Redesigning a nanobody against ribosomal protein bL9

The target is bL9, a protein of the large ribosomal subunit, here from a bacterium of the Patescibacteria group.

Target sequence, which may cover only part of the protein: MGRKTLGYTYMKVVLLKDVRDMGRAGSVLDVSDGHGLNMLIPRGLAVLATPAAIKRAEGVKQQSDEKRSVEAKLIEERLSALAETRVSILKKANEQGHLYDAVDAKEIAEEAKLPLEAIKLEKPIKELGSFDIPVAYGENFGSITISIEAE

Starting nanobody (VHH), 126 residues: QVQLVESGGGSVQAGGSLRLSCAASGNISSFNSVGWFRQAPGKEREGVAALSIRYDVIYYADSVKGRFTVSLDNAKNTVYLQMNSLKPEDTALYYCAATTRSGFGDLIEVERYDYWGQGTQVTVSA

The predicted pose of the binder on its target:
Amino acid sequence: MGRKTLGYTYMKVVLLKDVRDMGRAGSVLDVSDGHGLNMLIPRGLAVLATPAAIKRAEGVKQQSDEKRSVEAKLIEERLSALAETRVSILKKANEQGHLYDAVDAKEIAEEAKLPLEAIKLEKPIKELGSFDIPVAYGENFGSITISIEAE
Amino acid sequence: QVQLVESGGGSVQAGGSLRLSCAASGNISSFNSVGWFRQAPGKEREGVAALSIRYDVIYYADSVKGRFTVSLDNAKNTVYLQMNSLKPEDTALYYCAATTRSGFGDLIEVERYDYWGQGTQVTVSA
């Protein structure tokens, strides 16, 4: 593969689980031999991509795709509900309205009851106010309004 | 602020080869992943191949496995797509894309990518 000409070799693996920044369960990936043999396979995150493993992975990926489709529908419904109400987060702030603890994507996801990966926040929010936060999950795109208010 | 510029497109007969380049204006190693996407007339943009820079992991679409190869040259801030055994079905506008975001999902999912080039046309005649 492309990295072989640079002194590295790749092996093919099938993911058993969703792995952040790599892929979804059932995906077949080219990974470095070291990463595959020393991390992914020993930790139960992947198996060697034999023909049998690839065939089984097709079913796993189909089930994962179906589950993700159901999740996307639920998120669409959640976003519609949130458009009618605001999400309020109470935070301690100084006299200028600056937060002692910034609001990050994790806190927004928890309060809005959305997956963390759907929240497209570039920087943590450090002040009180009303903010429109981009949201994207699968084919669902939009925004939610978050009110950060003083305790 | 980050710019991606594709080059290397053109017309070729079926069975031929082309090598696409994607030059980045910023440090390409700062991205989480970089990938190649394509859009044929009347079709939706689809992922072709992508590289996770953080984990050195490559994902190829089934339609290009064994024919296309992604490589990265950090010194030149350039990602390459070597396309061999080209078929008329490979005719499309090819885009380079990158993302700094971490997340779940396959590396070739369009939704992961925030930075896009203007595209380079590849035309494969029978």

Numbering runs sequentially along each chain and follows no antibody scheme. The site has a charged loop, containing the target's Arg20, Asp21 and Arg24, which meets the nanobody's third binding loop, CDR3. Beside it, the target's Tyr10, Met22, Leu29 and Val31 offer a more hydrophobic surface to the second binding loop, CDR2.

All structures and outcomes here are computed predictions, and no binding has been measured. Each trial mutates the baseline, meaning the best design so far, and is compared with it.

Trial 1. Asparagine goes in place of Phe104 and leucine in place of Gly105, both in CDR3. Phe104 rests against the target's Asp18, Val19 and Arg20, while Gly105 just grazes its Met22, Gly23 and Arg24. The variant is a poorer predicted binder, so the starting design remains the baseline. No reliable complex emerges, which leaves the new contacts unknown. Leucine may crowd a spot where glycine lies close to the target, but the two mutations cannot be judged separately.

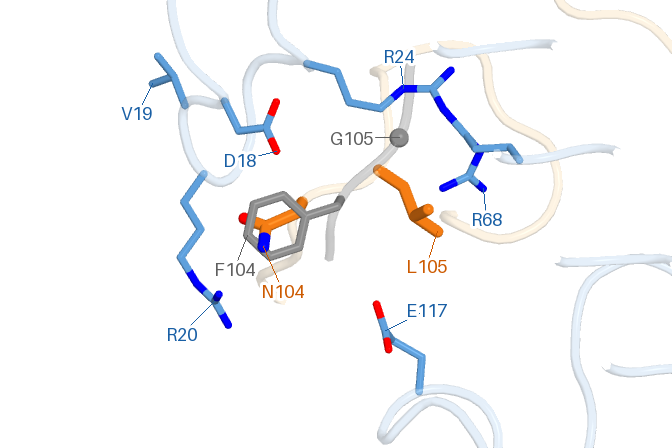
Asparagine in place of Phe104 and leucine in place of Gly105 near the target's Asp18, Val19, Arg20 and Arg24, with old side chains gray, new ones orange and target residues blue. These views use one predicted model apiece and draw its polar contacts as dashes; some don't hold up in repeat predictions, and the text doesn't count them.

Trial 2. CDR2 takes tryptophan in place of both Asp56 and Tyr59. Asp56 touches and hydrogen bonds to the target's Tyr10, and Tyr59 leans on the target's Leu29. The pair is predicted to weaken binding and is dropped. The variant cannot be placed on the target with confidence. Two bulky indole rings may fit badly against these strands, or the loss of the aspartate's hydrogen bond may matter.

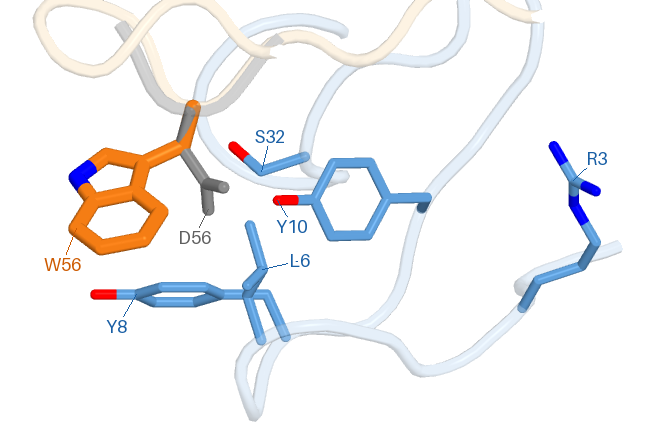
Tryptophan in place of Asp56, with the target's Tyr8, Tyr10 and Ser32.

Trial 3. The mutations are isoleucine in place of Leu107, which lies against the target's Met22, and tyrosine in place of Arg112, which forms a salt bridge with the target's Asp21. This design is predicted to bind far worse, and the baseline stays. Its binding position is too uncertain to read contacts from. Tyrosine removes a positive charge and isoleucine moves a branch closer to the backbone, but whether either accounts for the drop is unclear.

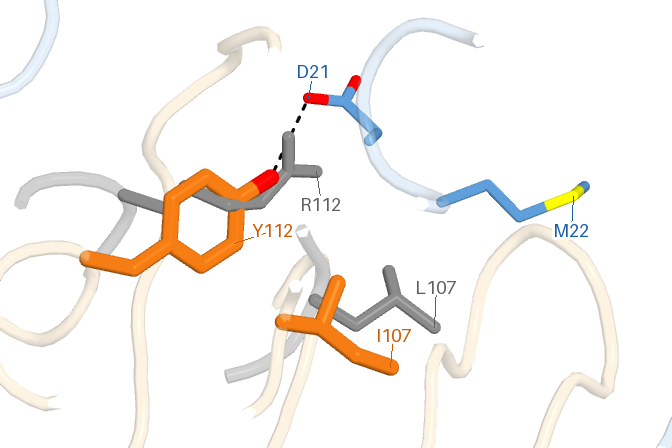
Isoleucine in place of Leu107 and tyrosine in place of Arg112, with the target's Asp21 and Met22.

Trial 4. CDR2 receives asparagine in place of Ser52, a residue in only faint contact with the target's Asp21. The mutation is computed to be favorable and enters the baseline. Asn52 sits against Asp21 and hydrogen bonds to its backbone. The longer amide side chain probably spans a gap that serine leaves open here. That seems to outweigh the packing lost elsewhere, between the binder's Asn32 and Asp21 and between the binder's Leu107 and the target's Met22.

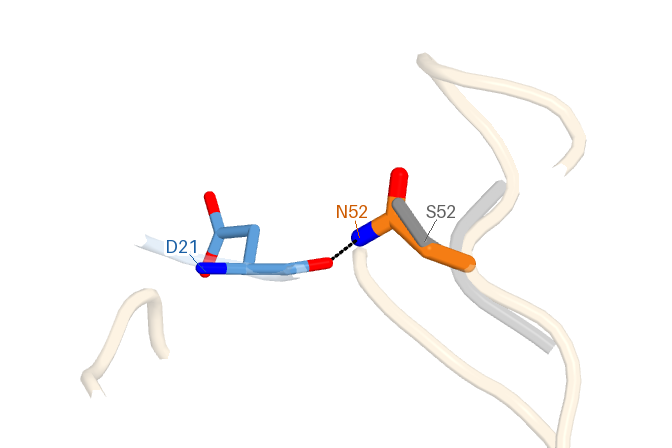
Asparagine in place of Ser52, beside the target's Asp21.

Trial 5. Serine goes in place of Gly103, whose backbone hydrogen bonds to the target's Asp21. Predicted binding is essentially unchanged, so the baseline keeps glycine. Ser103 makes the same backbone bonds and finds no new partner, which may explain the flat result. The salt bridge from the binder's Arg112 to Asp21 also disappears, suggesting that this charge pair is dispensable.

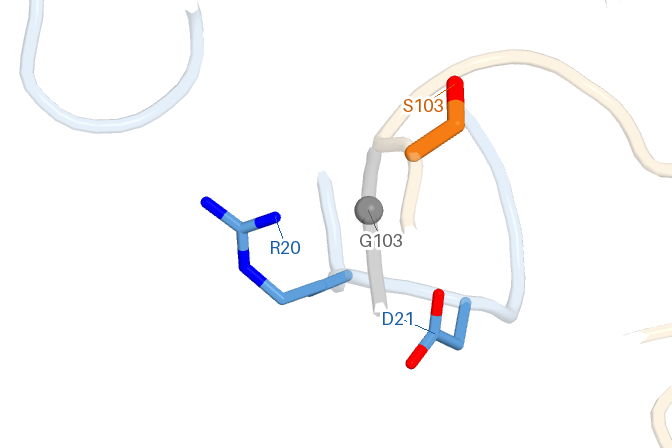
Serine in place of Gly103, with the target's Arg20 and Asp21.

Trial 6. CDR3 takes aspartate in place of Gly105 and tryptophan in place of Asp106. Gly105 lightly brushes the target's Gly23 and Arg24. Asp106 engages three target residues: it lies against Arg24 and bonds to its backbone, hydrogen bonds to Ser27, and forms a salt bridge with Lys61. The result is a much poorer predicted binder and is set aside. No trustworthy arrangement of the chains is found. Tryptophan is unlikely to reproduce a network built on a small carboxylate, though adding a charged side chain at position 105 could also contribute.

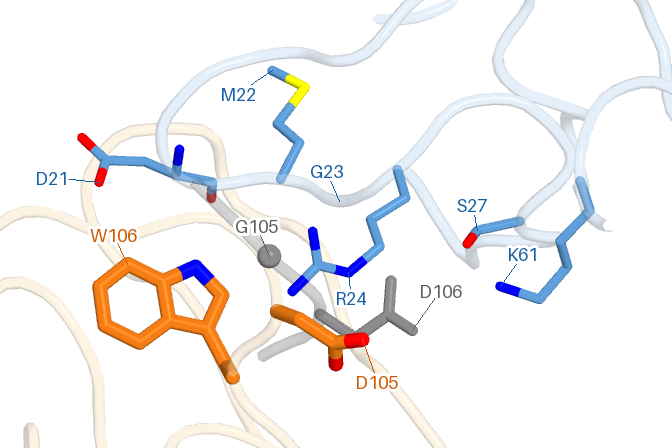
Aspartate in place of Gly105 and tryptophan in place of Asp106, overlaid on the baseline's pose near the target's Gly23, Arg24, Ser27 and Lys61.

Trial 7. This trial combines alanine in place of Asp56, glutamine in place of both Gly103 and Phe104, and histidine in place of Leu107. On the target, Asp56 bonds to Tyr10, Gly103 bonds to Asp21, Phe104 covers Asp18 through Arg20, and Leu107 skims Asp21 and Met22. Together the mutations are computed to be strongly unfavorable, and none is kept. The modelled complex is too doubtful to show why. Disturbing both binding loops at once may remove too much support.

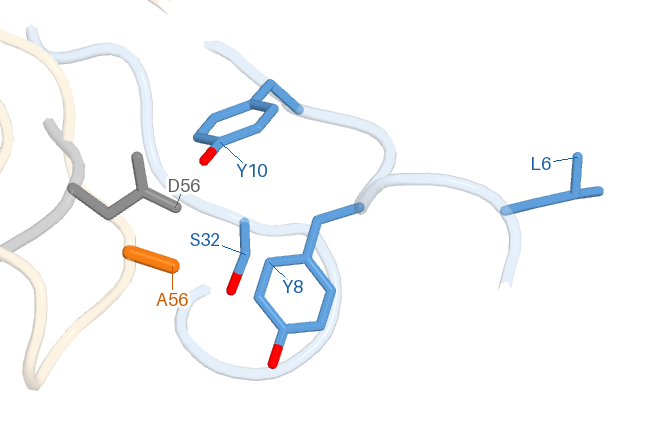
Alanine in place of Asp56, with the target's Tyr8, Tyr10 and Ser32.

Trial 8. CDR3 gets serine in place of Gly103, leucine in place of Val110, glycine in place of Glu111 and asparagine in place of Asp114. Gly103 has its backbone bonds to the target's Asp21, and Glu111 sits near the target's Glu139, another negative charge. Val110 and Asp114 have no consistent partner. The combination is predicted to strengthen binding and becomes the baseline. Ser103 keeps the Asp21 bonds and adds one to the target's Glu117, while Gly111 bonds backbone to backbone with the target's Gly138. Leu110 only grazes Gly138 and Glu139, and Asn114 remains unengaged. Elsewhere, the binder's Tyr60 and Leu107 settle against the target's Asp30 and Met22 respectively, although its Asp106 now lies near the like charge of the target's Asp65. Trading repulsion for a hydrogen bond at position 111 is a plausible benefit, but no single mutation can claim the gain, and serine alone made no difference in trial 5.

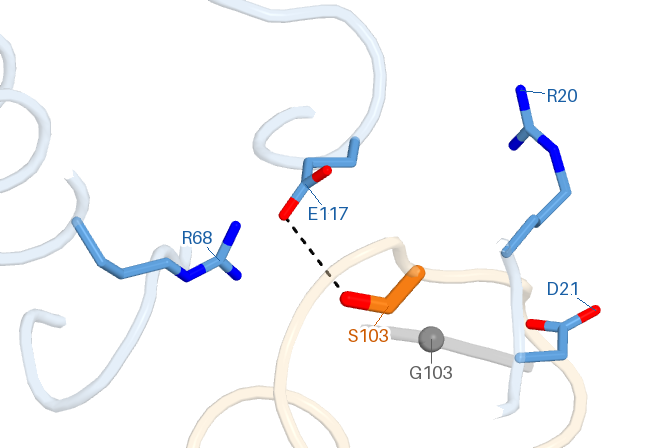
Serine in place of Gly103, with the target's Arg20, Asp21, Arg68 and Glu117.

Trial 9. Alanine goes in place of Ser102 and threonine in place of Ser103. Ser102 hydrogen bonds to the target's Asp21, and Ser103 to its Asp21 and Glu117. The variant is predicted to bind much worse, so both serines stay. With no dependable pose, the reason is a guess: alanine lacks the hydroxyl that serine offers Asp21, and threonine's extra methyl group may strain a closely fitted stretch of backbone.

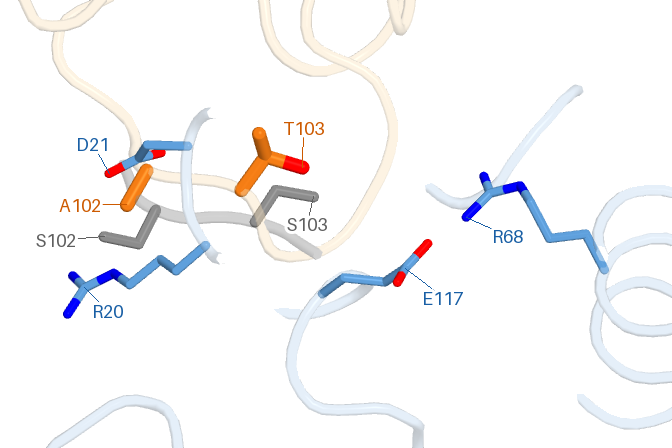
Alanine in place of Ser102 and threonine in place of Ser103, near the target's Arg20, Asp21, Arg68 and Glu117.

Trial 10. The mutations are tryptophan in place of Tyr59, which rests on the target's Leu29, and proline in place of Ser103, which links the target's Asp21 and Glu117. They are predicted to weaken binding sharply, and the baseline holds. The nanobody's placement becomes uncertain. Proline has no backbone NH to donate and restricts the loop's shape, so it could disrupt the bonds to Asp21. Tryptophan at position 59 also featured in trial 2 and may share the blame.

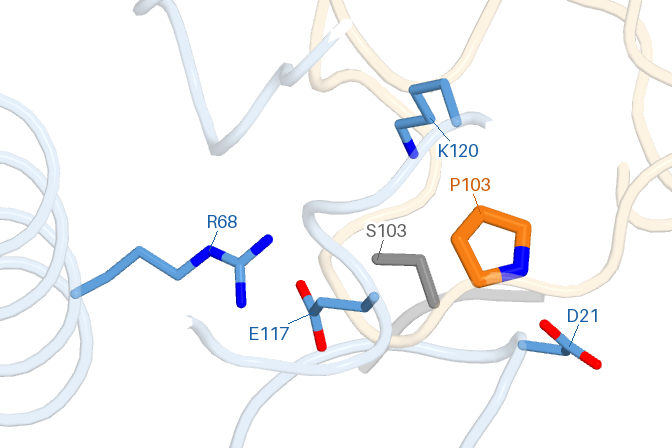
Proline in place of Ser103, overlaid on the baseline's pose with the target's Asp21, Arg68, Glu117 and Lys120.

Trial 11. Glycine goes in place of Phe104, removing the ring that lies across the target's Asp18, Val19 and Arg20. This design is a better predicted binder and takes over as the baseline. The Gly104 backbone hydrogen bonds to the target's Glu117. Further along CDR3, Glu109 bonds to the backbone of the target's Gly138, Leu110 meets the target's Phe141, and the Gly111 backbone bonds to the target's Lys120. A small, flexible residue probably lets the whole loop sit more closely. Asparagine and glutamine, tried here alongside other mutations, would not offer the same freedom, and their results need not mean that the ring was valuable.

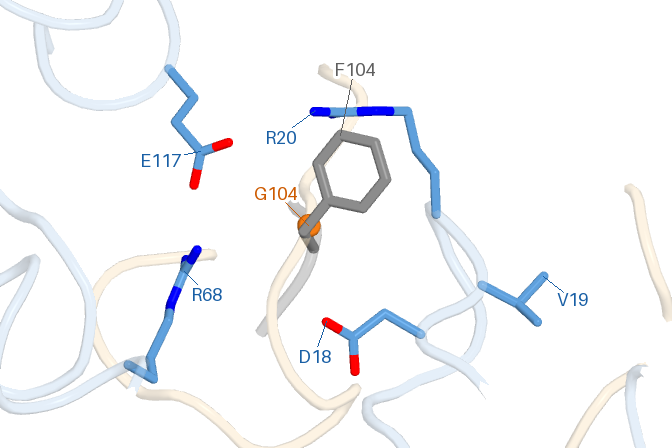
Glycine in place of Phe104, with the target's Asp18, Val19, Arg20, Arg68 and Glu117.

Trial 12. Serine goes in place of Asn52 and glutamate in place of Asp106. Asn52 touches the target's Asp21 and bonds to its backbone, while Asp106 holds the target's Arg24, Ser27 and Lys61, close to its Asp65. The pair is computed to be highly unfavorable and is discarded. The local contacts do little to explain this. Ser52 keeps the hydrogen bond but loses the packing. Glu106 retains Ser27 and Lys61 and swaps the bond to Arg24's backbone for a salt bridge. Elsewhere, the binder's Arg101 lets go of the target's backbone at Ile119 and Leu121, and Ser103 loses the target's Glu117, though Ser102 and Asn114 gain bonds to the target's Arg20 and Glu122. A shift in how CDR3 sits may be responsible, together with undoing trial 4.

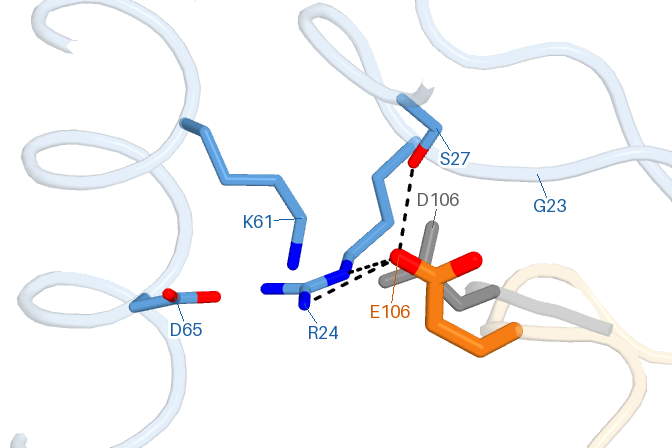
Glutamate in place of Asp106, with the target's Arg24, Ser27, Lys61 and Asp65.

Trial 13. CDR2 takes tyrosine in place of Asn52, which nestles against the target's Asp21 and bonds to its backbone. Predicted binding is far weaker, so asparagine stays. No convincing complex is obtained, but this time the effect belongs to a single mutation. The space beside the target's loop probably accepts serine, suits asparagine and is too tight for an aromatic ring.

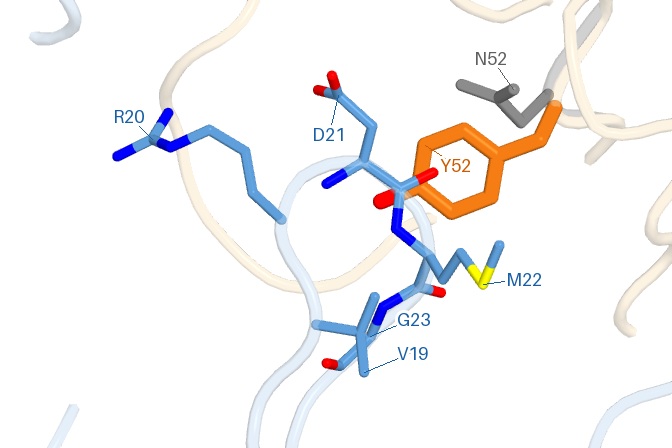
Tyrosine in place of Asn52, overlaid on the baseline's pose beside the target's Val19 through Gly23.

Trial 14. CDR3 receives isoleucine in place of Arg101 and valine in place of Asn114. Arg101 hydrogen bonds to the target's backbone at Ile119 and Leu121, and Asn114 scarcely reaches the target's Lys120 and Glu122. The variant is predicted to bind better, and both mutations join the baseline. Ile101 fits against the target's Glu117 and Lys120, and Val114 against Lys120 and Glu122. The binder's Ser103 gains a bond to the target's Arg68, while Arg112 loses its salt bridge to the target's Asp21. Lysine and glutamate carry their charges on hydrocarbon stems, and compact nonpolar side chains may do well by covering these. Each mutation's share of the gain is unknown.

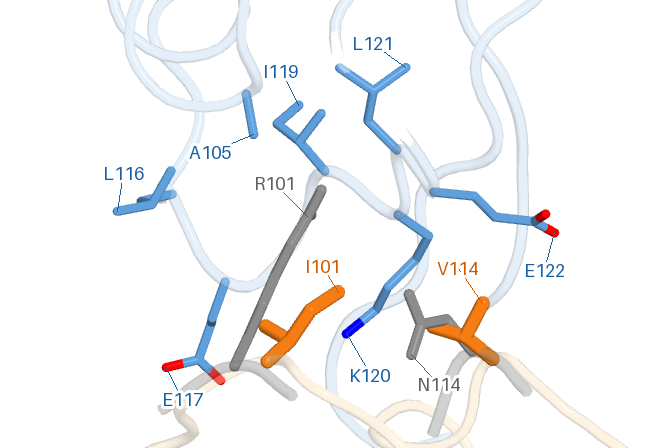
Isoleucine in place of Arg101 and valine in place of Asn114, with the target's Glu117 and Ile119 through Glu122.

Trial 15. Glutamate goes in place of Leu51, a CDR2 residue with no lasting target contact. The mutation is computed to be about neutral, and leucine is retained. Glu51 forms a salt bridge with the target's Arg3, while the binder's Ser103 loses its bond to the target's Arg68. The two may offset each other, or the new charge pair may add little because water competes for both partners.

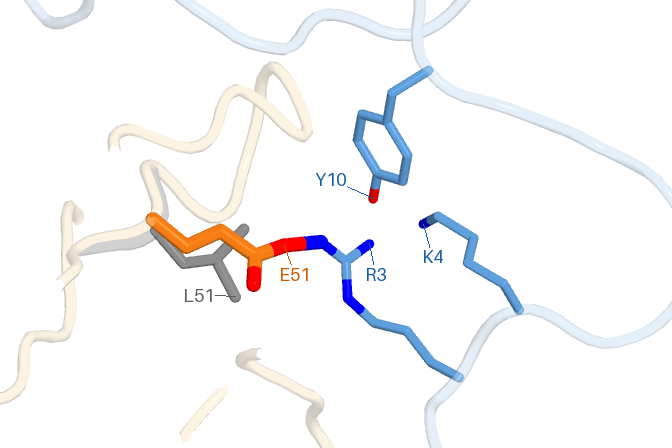
Glutamate in place of Leu51, with the target's Arg3, Lys4 and Tyr10.

The best design overall is the one from trial 14. It is a far better predicted binder than the start, with a confidently modelled interface, and its new residues are Asn52, Ile101, Ser103, Gly104, Leu110, Gly111 and Val114.

Final sequence: QVQLVESGGGSVQAGGSLRLSCAASGNISSFNSVGWFRQAPGKEREGVAALNIRYDVIYYADSVKGRFTVSLDNAKNTVYLQMNSLKPEDTALYYCAATTISSGGDLIELGRYVYWGQGTQVTVSA

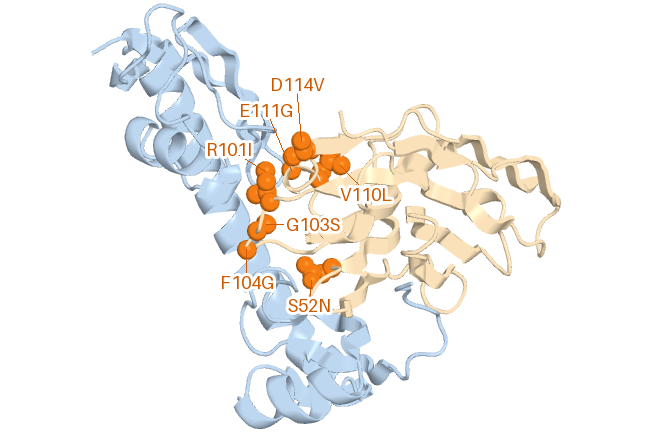
The whole final complex, with the target pale blue, the binder pale orange and the side chains that differ from the start as orange spheres.

The predictions favor a binder that surrounds the target's Asp21 with small polar residues: asparagine at binder positions 32 and 52, and serine at 102 and 103. A short acidic side chain at 106 ties in the target's Arg24, Ser27 and Lys61. In CDR2, Tyr55, Val57, Ile58 and Tyr59 cover the hydrophobic surface, while Asp56 bonds to the target's Tyr10.

Along CDR3, the predictions favor glycine at 104 and, in combination with other mutations, at 111, where the backbone itself bonds to the target. Aliphatic side chains at 101, 107, 110 and 114 supply packing against the target's Met22, Phe141 and the charged residues around its Lys120.

The clearest thing to avoid is a ring as large as tyrosine at binder position 52. Tryptophan at 56, 59 or 106, leucine or aspartate at 105, alanine at 102, threonine or proline at 103, and glutamate at 106 all appear in poorer predicted binders, though only alongside other mutations. An extra salt bridge is no guarantee of better predicted binding at this site, where close fit and backbone hydrogen bonds seem to count for more.